Client: My target is a YwqJ-like deaminase from an unclassified Veillonella, possibly just one domain of it.

Target sequence: MMGGTNFYQFAMNALGWIDPLGLSKKGVKAIIKTISGIIAEGFSTKVKGKRGKIHPVVQEAYDKVPARRRSPFHCKCGEADALSRIAEDADARTISDLRKIVKNGTSEAYDLADGTLKAPCSSCAWVLKFLRMKGKK

Starting minibinder, 89 residues: QLSKEEWDKAVDALEDMFMDDIDELEDEFDDVNSDEMLDRFNEMVEAEVEAEKNPEDGDEGGIERMLNLVEKVQSYLEDVRAEAEAKRQ

Predicted complex (target, then binder):
Amino acid sequence: MMGGTNFYQFAMNALGWIDPLGLSKKGVKAIIKTISGIIAEGFSTKVKGKRGKIHPVVQEAYDKVPARRRSPFHCKCGEADALSRIAEDADARTISDLRKIVKNGTSEAYDLADGTLKAPCSSCAWVLKFLRMKGKK
Amino acid sequence: QLSKEEWDKAVDALEDMFMDDIDELEDEFDDVNSDEMLDRFNEMVEAEVEAEKNPEDGDEGGIERMLNLVEKVQSYLEDVRAEAEAKRQ
Repeated sequence: MMGGTNFYQFAMNALGWIDPLGLSKKGVKAIIKTISGIIAEGFSTKVKGKRGKIHPVVQEAYDKVPARRRSPFHCKCGEADALSRIAEDADARTISDLRKIVKNGTSEAYDLADGTLKAPCSSCAWVLKFLRMKGKK
Repeated sequence: QLSKEEWDKAVDALEDMFMDDIDELEDEFDDVNSDEMLDRFNEMVEAEVEAEKNPEDGDEGGIERMLNLVEKVQSYLEDVRAEAEAKRQ
């Protein structure tokens, strides 16, 4: 579609192909890797028994996601759980503490049913950018 | 001119660019307050939404308001950079 604005084309792509429900039959695993070599796994709420508690600093970051960008999976994604494990292990007390640890790190999420990569939901995409992490390709 | 959906998506894109600029400023200067900058961004967005709630006669709302928002955000970023540069002098 030539003749549209960059904003319009971007908006249409974002609306069309977000997995709004994270409809993995077995849930999603996120893997975060920091530049310092920390590796943390997190699980979506559908993966019963493997998901931990959301750390207060991570909750604070998700609370800052603008309402217009929140997904139905706000704070339910594997990324939130992986970030929480990092924050807990480091005893992060502020968003700045957490950002320093994860800055320039990566997050990749996988459908546990078939092993394919899954894009972050809009809430998680915002939080990852807010923490200055490198986005998924 | 812009639907609410188109407006929201444009604001989202502007916010992404604004956050990239914050990142660059934090890398260049030691005392950039990213939380304050995001609060100011949200204030600028809300001011344009409030103006749309009480539109003047005519139909210049959506596109003109977006252009005005972009100009205000750019001016704010220039002010922040100038202030940070002055502190380093």

What is the site like?

Consultant: It is mostly helical and rich in positive charge. The target presents Lys64, Arg68, Arg69, Arg99 and Lys129 on helices and Lys103 and Arg132 on loops, along with acidic Glu60 and hydrophobic Ile95, Trp126 and Phe130. The binder meets it with its first two helices. Every structure and binding outcome here is computed, and none is measured.

Client: What's the likely effect of p.Met19Leu + p.Asp20Tyr?

Consultant: Likely a large loss in binding. In the starting design, Met19 on helix 1 rests against the target's Trp126, Lys129 and Phe130, while Asp20 forms a salt bridge with Lys129. The mutant has no reliable modelled placement, and either mutation could be responsible.

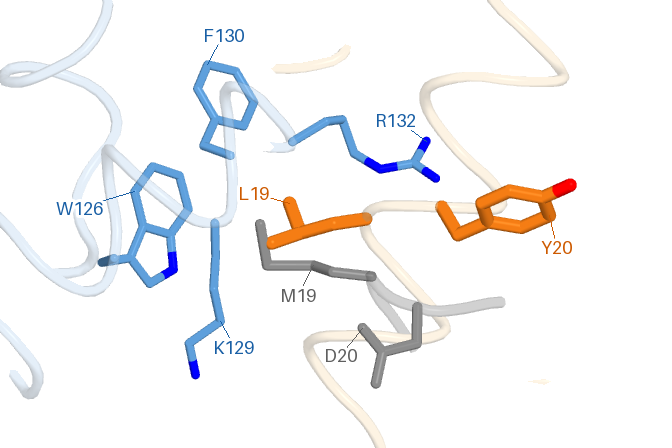
The p.Met19Leu + p.Asp20Tyr mutations near target Trp126, Lys129, Phe130 and Arg132, with old side chains gray, new ones orange and target residues blue. Throughout, dashed lines are the polar contacts of just the one model drawn; the text follows the consensus of the predictions, so the two can differ.

Client: Does p.Ser34Ile + p.Asp35Ser help or hurt?

Consultant: It is predicted to help, making this the current lead. The original helix 2 residues only graze the target. Now the binder shifts, Ile34 lies against the target's Arg99 and Phe130, and Ser35 hydrogen-bonds to its Glu60 and Lys64. Added hydrophobic contact plausibly contributes, as might removing a negative charge near Glu60, but the credit belongs to the pair.

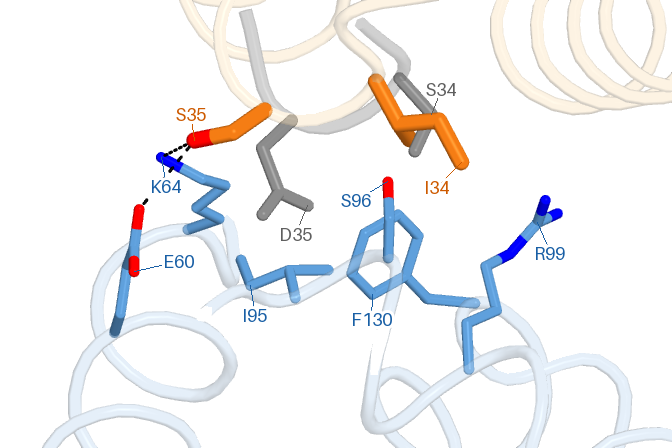
The p.Ser34Ile + p.Asp35Ser mutations near target Glu60, Lys64, Arg99 and Phe130, with the old binder laid onto the new pose.

Client: How would you classify binding with p.Glu15Phe + p.Ser35Tyr?

Consultant: Sharply decreased, by prediction. In the current lead, Glu15 on helix 1 pairs with the target's Arg68 and hydrogen-bonds to Trp126, while Ser35 bonds to Glu60 and Lys64. No convincing complex emerges with the aromatic rings, perhaps through crowding or lost charge pairing.

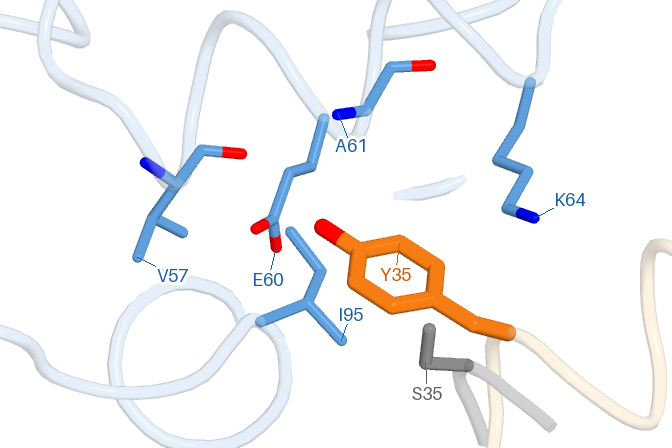
The p.Ser35Tyr mutation near target Glu60, Lys64 and Ile95.

Client: What should I expect from p.Glu26Pro?

Consultant: Likely a large loss, with no dependable binding pose. Glu26 forms a salt bridge with the target's Arg99. Proline removes that charge and lacks the backbone hydrogen a helix needs, so it may also distort helix 1.

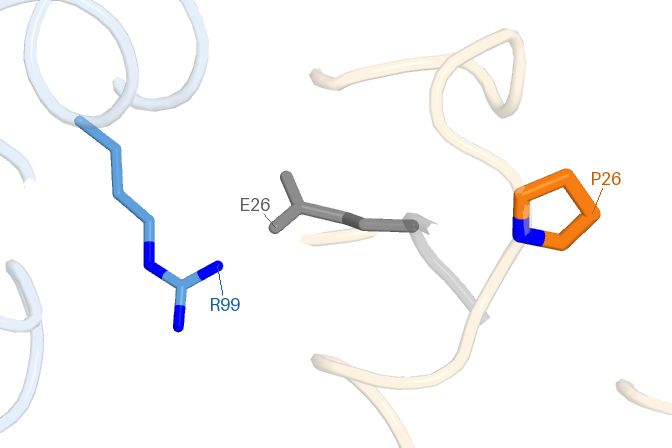
The p.Glu26Pro mutation near target Arg99, with the mutant laid onto the earlier design's pose.

Client: Does p.Glu15Asn + p.Asp23Glu help or hurt?

Consultant: It is predicted to hurt badly. Asn15 lacks the charge that pairs with the target's Arg68, and Glu23 lengthens a helix 1 side chain that bridges Arg99 and Arg132. The mutant's placement is too uncertain to say which matters.

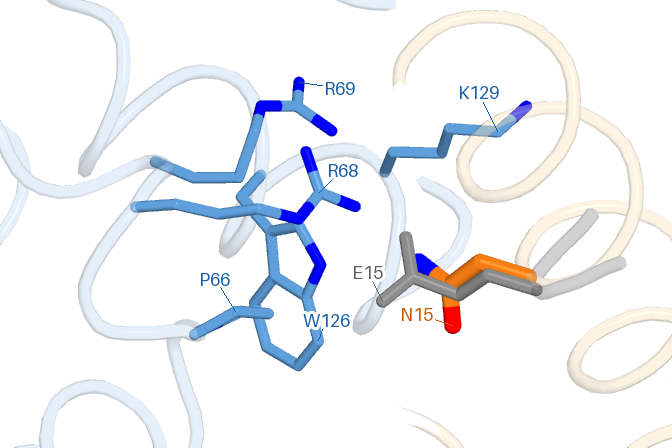
The p.Glu15Asn mutation near target Arg68, Arg69 and Trp126.

Client: And p.Asp23Asn alone: is binding increased, decreased or unchanged?

Consultant: Increased in the prediction, so it joins the current lead. Asn23 trades the salt bridges for a hydrogen bond to the target's Arg99 and close contact with Arg132. The binder's Glu26 picks up Arg132 as Asp20 lets it go, and Asp16 gains a bridge to Arg69. With so many acidic neighbors, a neutral amide may ease repulsion while still bonding.

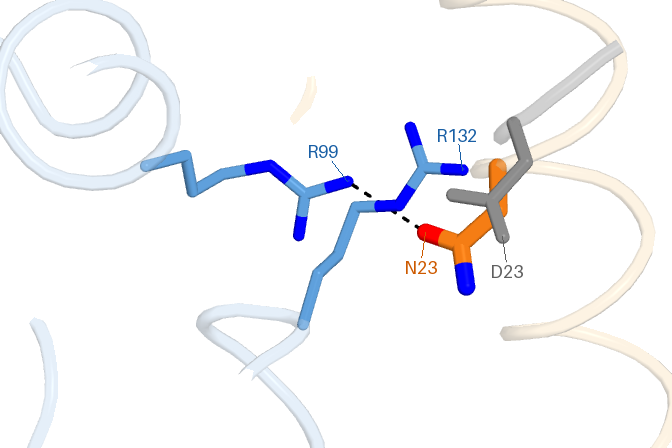
The p.Asp23Asn mutation near target Arg99 and Arg132.

Client: What's the likely effect of p.Glu15Ala?

Consultant: Likely a loss in binding. Glu15 now bridges the target's Arg68 and Arg69, and both touches and hydrogen-bonds to Trp126. Alanine makes no lasting contact, which suggests that glutamate's reach and charge matter here.

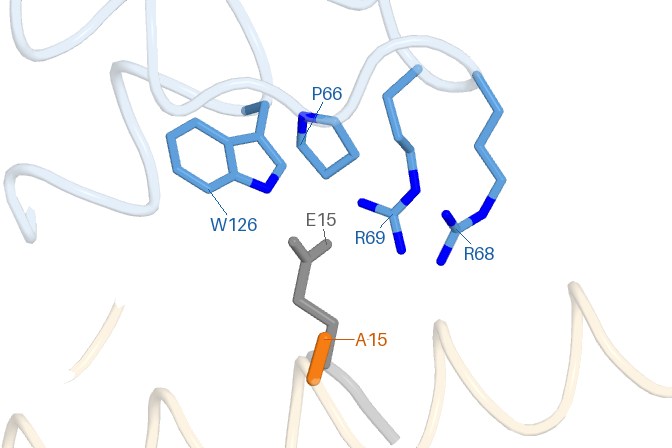
The p.Glu15Ala mutation near target Arg68, Arg69 and Trp126.

Client: Does p.Ser35Ala help or hurt?

Consultant: Neither, as modelled, and Ser35 stays. Alanine gives up the hydrogen bonds to the target's Glu60 and Lys64, merely brushing them and Ile95. Those bonds therefore seem dispensable, and being small may matter more.

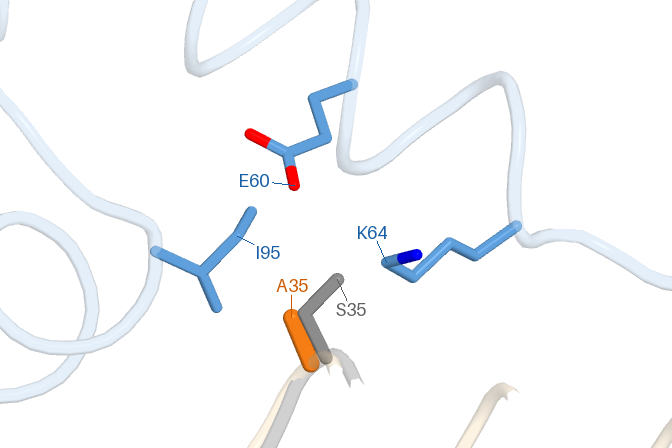
The p.Ser35Ala mutation near target Glu60, Lys64 and Ile95.

Client: How would you classify p.Asp27Val + p.Asp39Gln?

Consultant: Predicted binding is greatly decreased. Asp27 on helix 1 pairs with the target's Lys103 and Arg132, and Asp39 on helix 2 with Lys64. Neither replacement is charged, which may be why the mutant finds no credible pose.

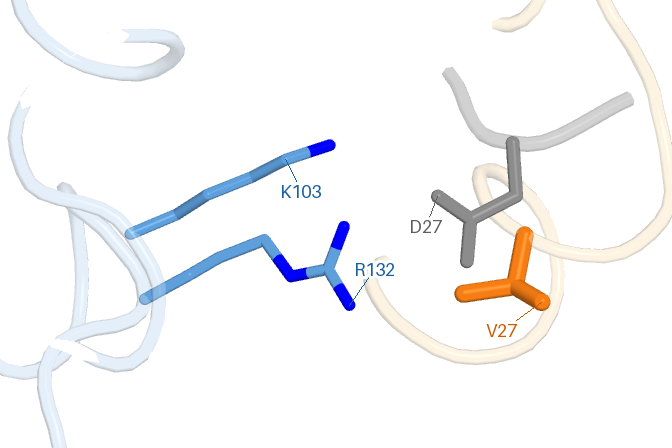
The p.Asp27Val mutation near target Lys103 and Arg132.

Client: What is p.Val45Glu likely to do?

Consultant: Likely no real change, so it isn't kept. Val45 on helix 2 has no regular target partner, whereas Glu45 forms a salt bridge with the target's Arg68. That arginine already pairs with the binder's Glu15, so further charge may add little.

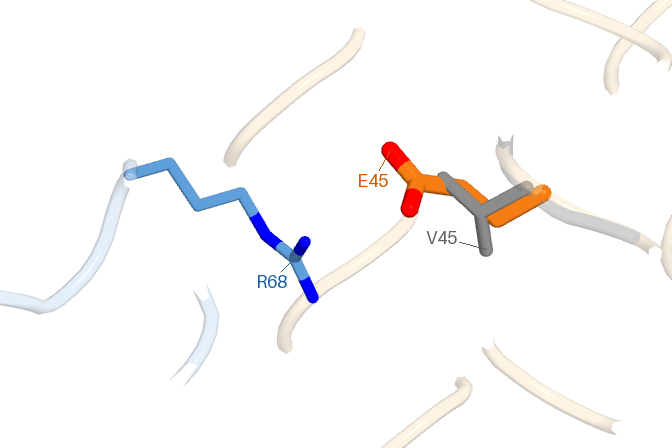
The p.Val45Glu mutation near target Arg68.

Client: Does p.Asp27Glu help or hurt?

Consultant: It hurts predicted binding. Glu27 bridges the target's Lys103 and Arg132 just as Asp27 does, so the contacts don't explain the loss. The longer, more flexible side chain may cost more to hold in place.

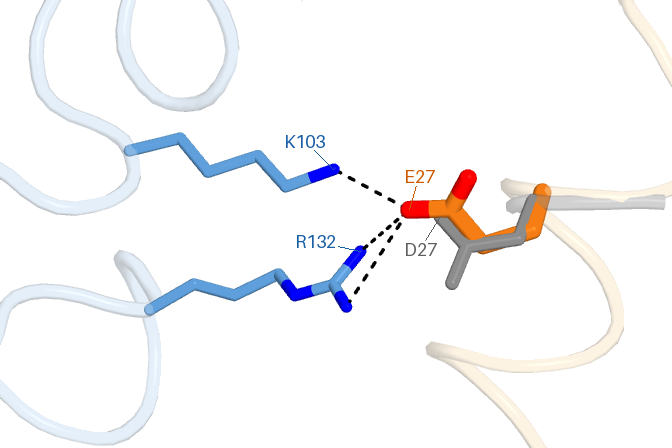
The p.Asp27Glu mutation near target Lys103 and Arg132.

Client: Where does p.Ile22Lys + p.Ser35Asn leave binding?

Consultant: Much decreased, by prediction. Ile22 on helix 1 skims the target's Arg99, while Lys22 holds no contact and brings positive charge toward a positive surface. Asn35 loses serine's hydrogen bonds and only brushes Lys64, and the binder's Asn23 loses its bond to Arg99. Since alanine is tolerated at 35, charge at 22 or bulk at 35 seems a likelier cause than serine's missing bonds.

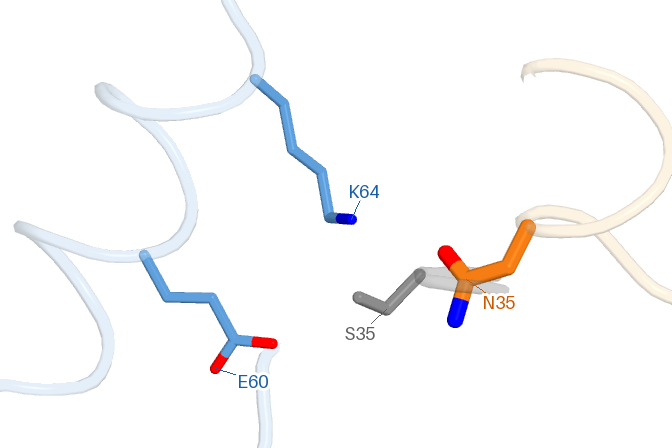
The p.Ser35Asn mutation near target Glu60 and Lys64.

Client: What's the likely effect of p.Ile34Leu + p.Asn42Gln?

Consultant: Likely a loss. Leu34 keeps isoleucine's contacts with the target's Arg99 and Phe130. On the same helix, Gln42 hydrogen-bonds to Arg68, where Asn42 only grazes Lys64. Contacts along helix 1 also rearrange, with Glu15 no longer lying against the target's Trp126, but no single cause stands out.

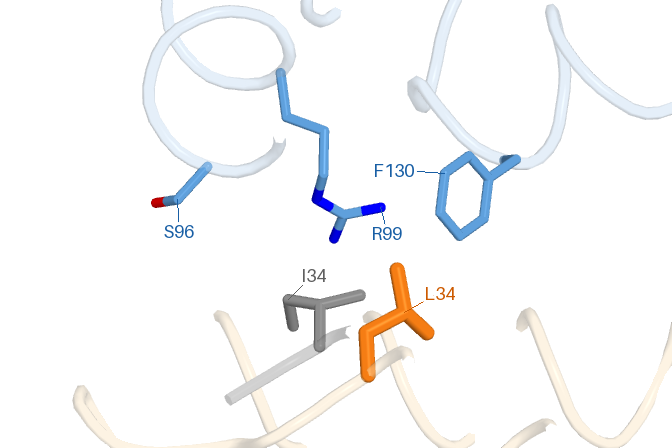
The p.Ile34Leu mutation near target Ser96, Arg99 and Phe130.

Client: Does p.Asn23Leu help or hurt?

Consultant: It is expected to hurt a great deal. Leu23 still touches the target's Arg132 and gains a backbone hydrogen bond with it, but cannot bond to Arg99 as asparagine does. The binder's Ser35 also loses its bonds to Glu60 and Lys64. Both aspartate and asparagine fare better, so this spot between arginines appears to suit a short polar side chain.

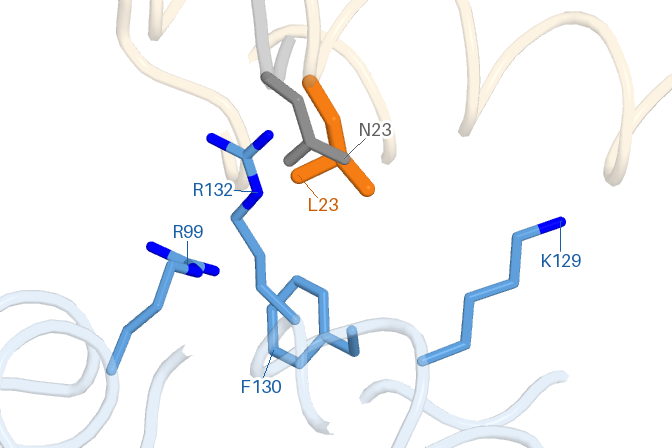
The p.Asn23Leu mutation near target Arg99, Lys129, Phe130 and Arg132.

Client: How would you classify p.Asp16Ser + p.Asp39Leu?

Consultant: Strongly decreased in the prediction. Asp16 on helix 1 bridges the target's Arg69 and Lys129, whereas Ser16 keeps only a hydrogen bond to Lys129. Leu39 gives up the bridge to Lys64 and finds no replacement. Lost charge pairing on both helices is a plausible cause.

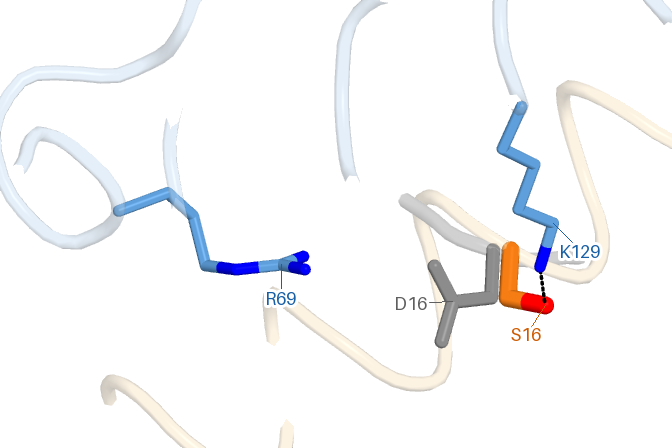
The p.Asp16Ser mutation near target Arg69 and Lys129.

Client: What should I expect from p.Asp39Thr?

Consultant: Likely a loss in binding. Threonine makes only glancing contact with the target's Lys64 in place of a salt bridge, and the binder's Ser35 loses its bond to that lysine too. This lone mutation supports a role for the charge at 39, consistent with the glutamine and leucine mutants.

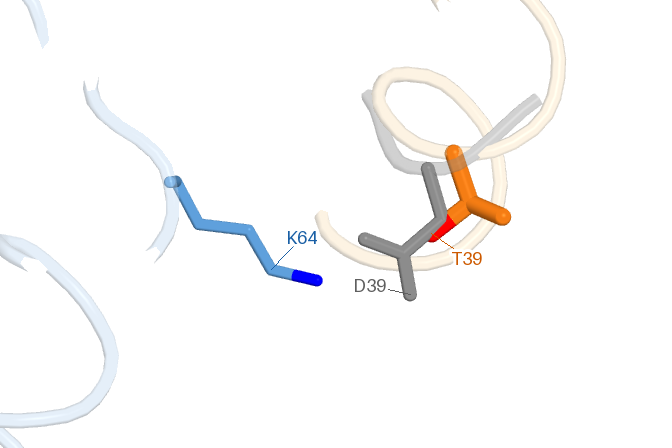
The p.Asp39Thr mutation near target Lys64.

Client: Does p.Leu38Met help or hurt?

Consultant: It helps greatly in the prediction and becomes the current lead. On helix 2, Met38 nestles against the same target residues as leucine: Lys64, Trp126 and Phe130. Meanwhile, the binder's Ser35 gains contact with Ile95 and Asn42 hydrogen-bonds to the backbone of Lys64, though Asp16 loses its bridge to Arg69. Flexible, unbranched methionine may let the helix seat more snugly.

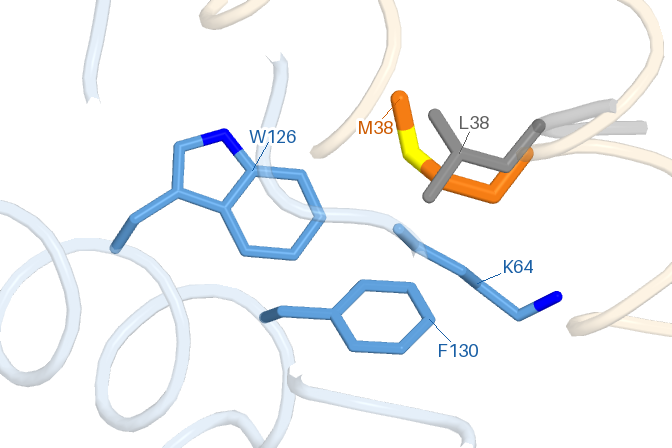
The p.Leu38Met mutation near target Lys64, Trp126 and Phe130.

Client: Is binding increased, decreased or unchanged with p.Asp8Pro + p.Ile34Leu?

Consultant: Heavily decreased, as modelled. Pro8 loses aspartate's contact with the target's Arg68 and may disturb helix 1. Leu34 keeps Arg99 but exchanges Ile95 and Phe130 for Ser96, leaving those hydrophobic partners. Both Leu34 mutants fare poorly, although each carries another mutation.

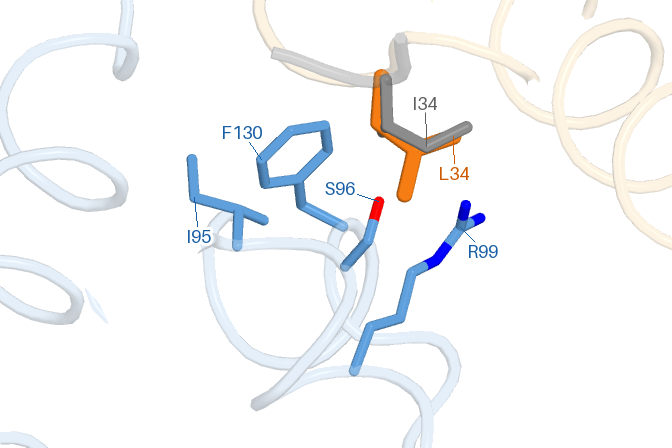
The p.Ile34Leu mutation near target Ile95, Ser96, Arg99 and Phe130.

Client: What's the likely effect of p.Met19Phe?

Consultant: Likely no real change, so Met19 stays. Phenylalanine covers the same target residues, Trp126, Lys129 and Phe130, suggesting that this patch accepts either large hydrophobic side chain.

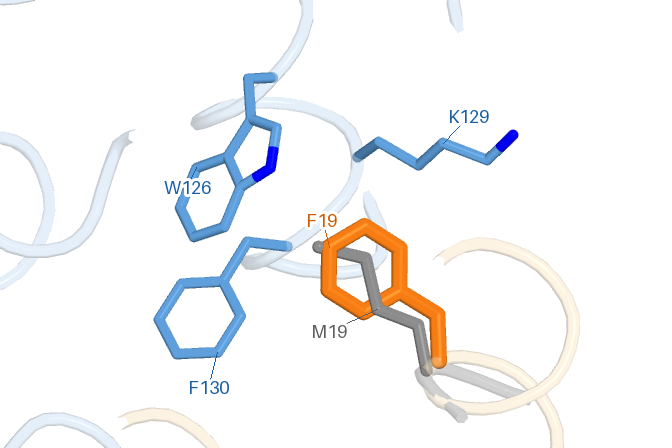
The p.Met19Phe mutation near target Trp126, Lys129 and Phe130.

Client: Which design comes out best overall?

Consultant: The one carrying p.Asp23Asn + p.Ser34Ile + p.Asp35Ser + p.Leu38Met. It is predicted to bind far better than the start, with a confidently modelled interface.

Final sequence: QLSKEEWDKAVDALEDMFMDDINELEDEFDDVNISEMMDRFNEMVEAEVEAEKNPEDGDEGGIERMLNLVEKVQSYLEDVRAEAEAKRQ

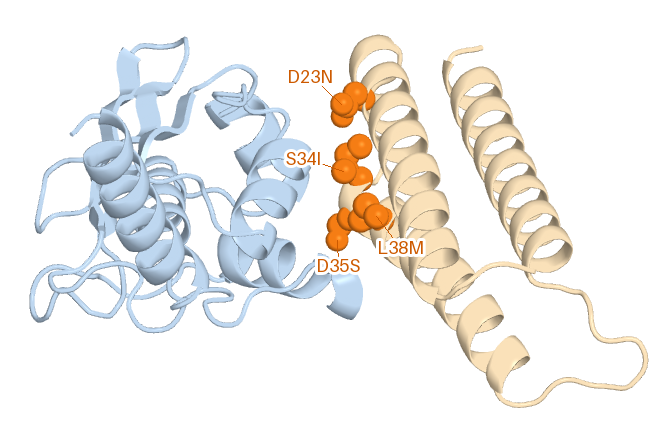
The whole final complex, with the target pale blue, the binder pale orange and side chains that differ from the start as orange spheres.

Client: So what does this target want from a binder?

Consultant: The predictions favor hydrophobic contact around the target's Trp126 and Phe130, supplied by methionine at binder position 38, methionine or phenylalanine at 19, and probably isoleucine at 34. Around that they favor acids facing the target's positive charges: Glu15 for Arg68 and Arg69, Asp27 for Lys103 and Arg132, and Asp39 for Lys64. The binder's Asp12, Asp16 and Glu26 also form salt bridges, though their charges are never tested in isolation from other effects. Position 23 does best with neutral, polar asparagine, and 35 with something small, serine or alanine.

They argue against proline in helix 1, leucine at 23, lengthening Asp27, removing the charge at 15 or 39 and, less certainly, bulk at 35. Extra salt bridges bring no automatic predicted gain, so fit appears to matter as much as charge.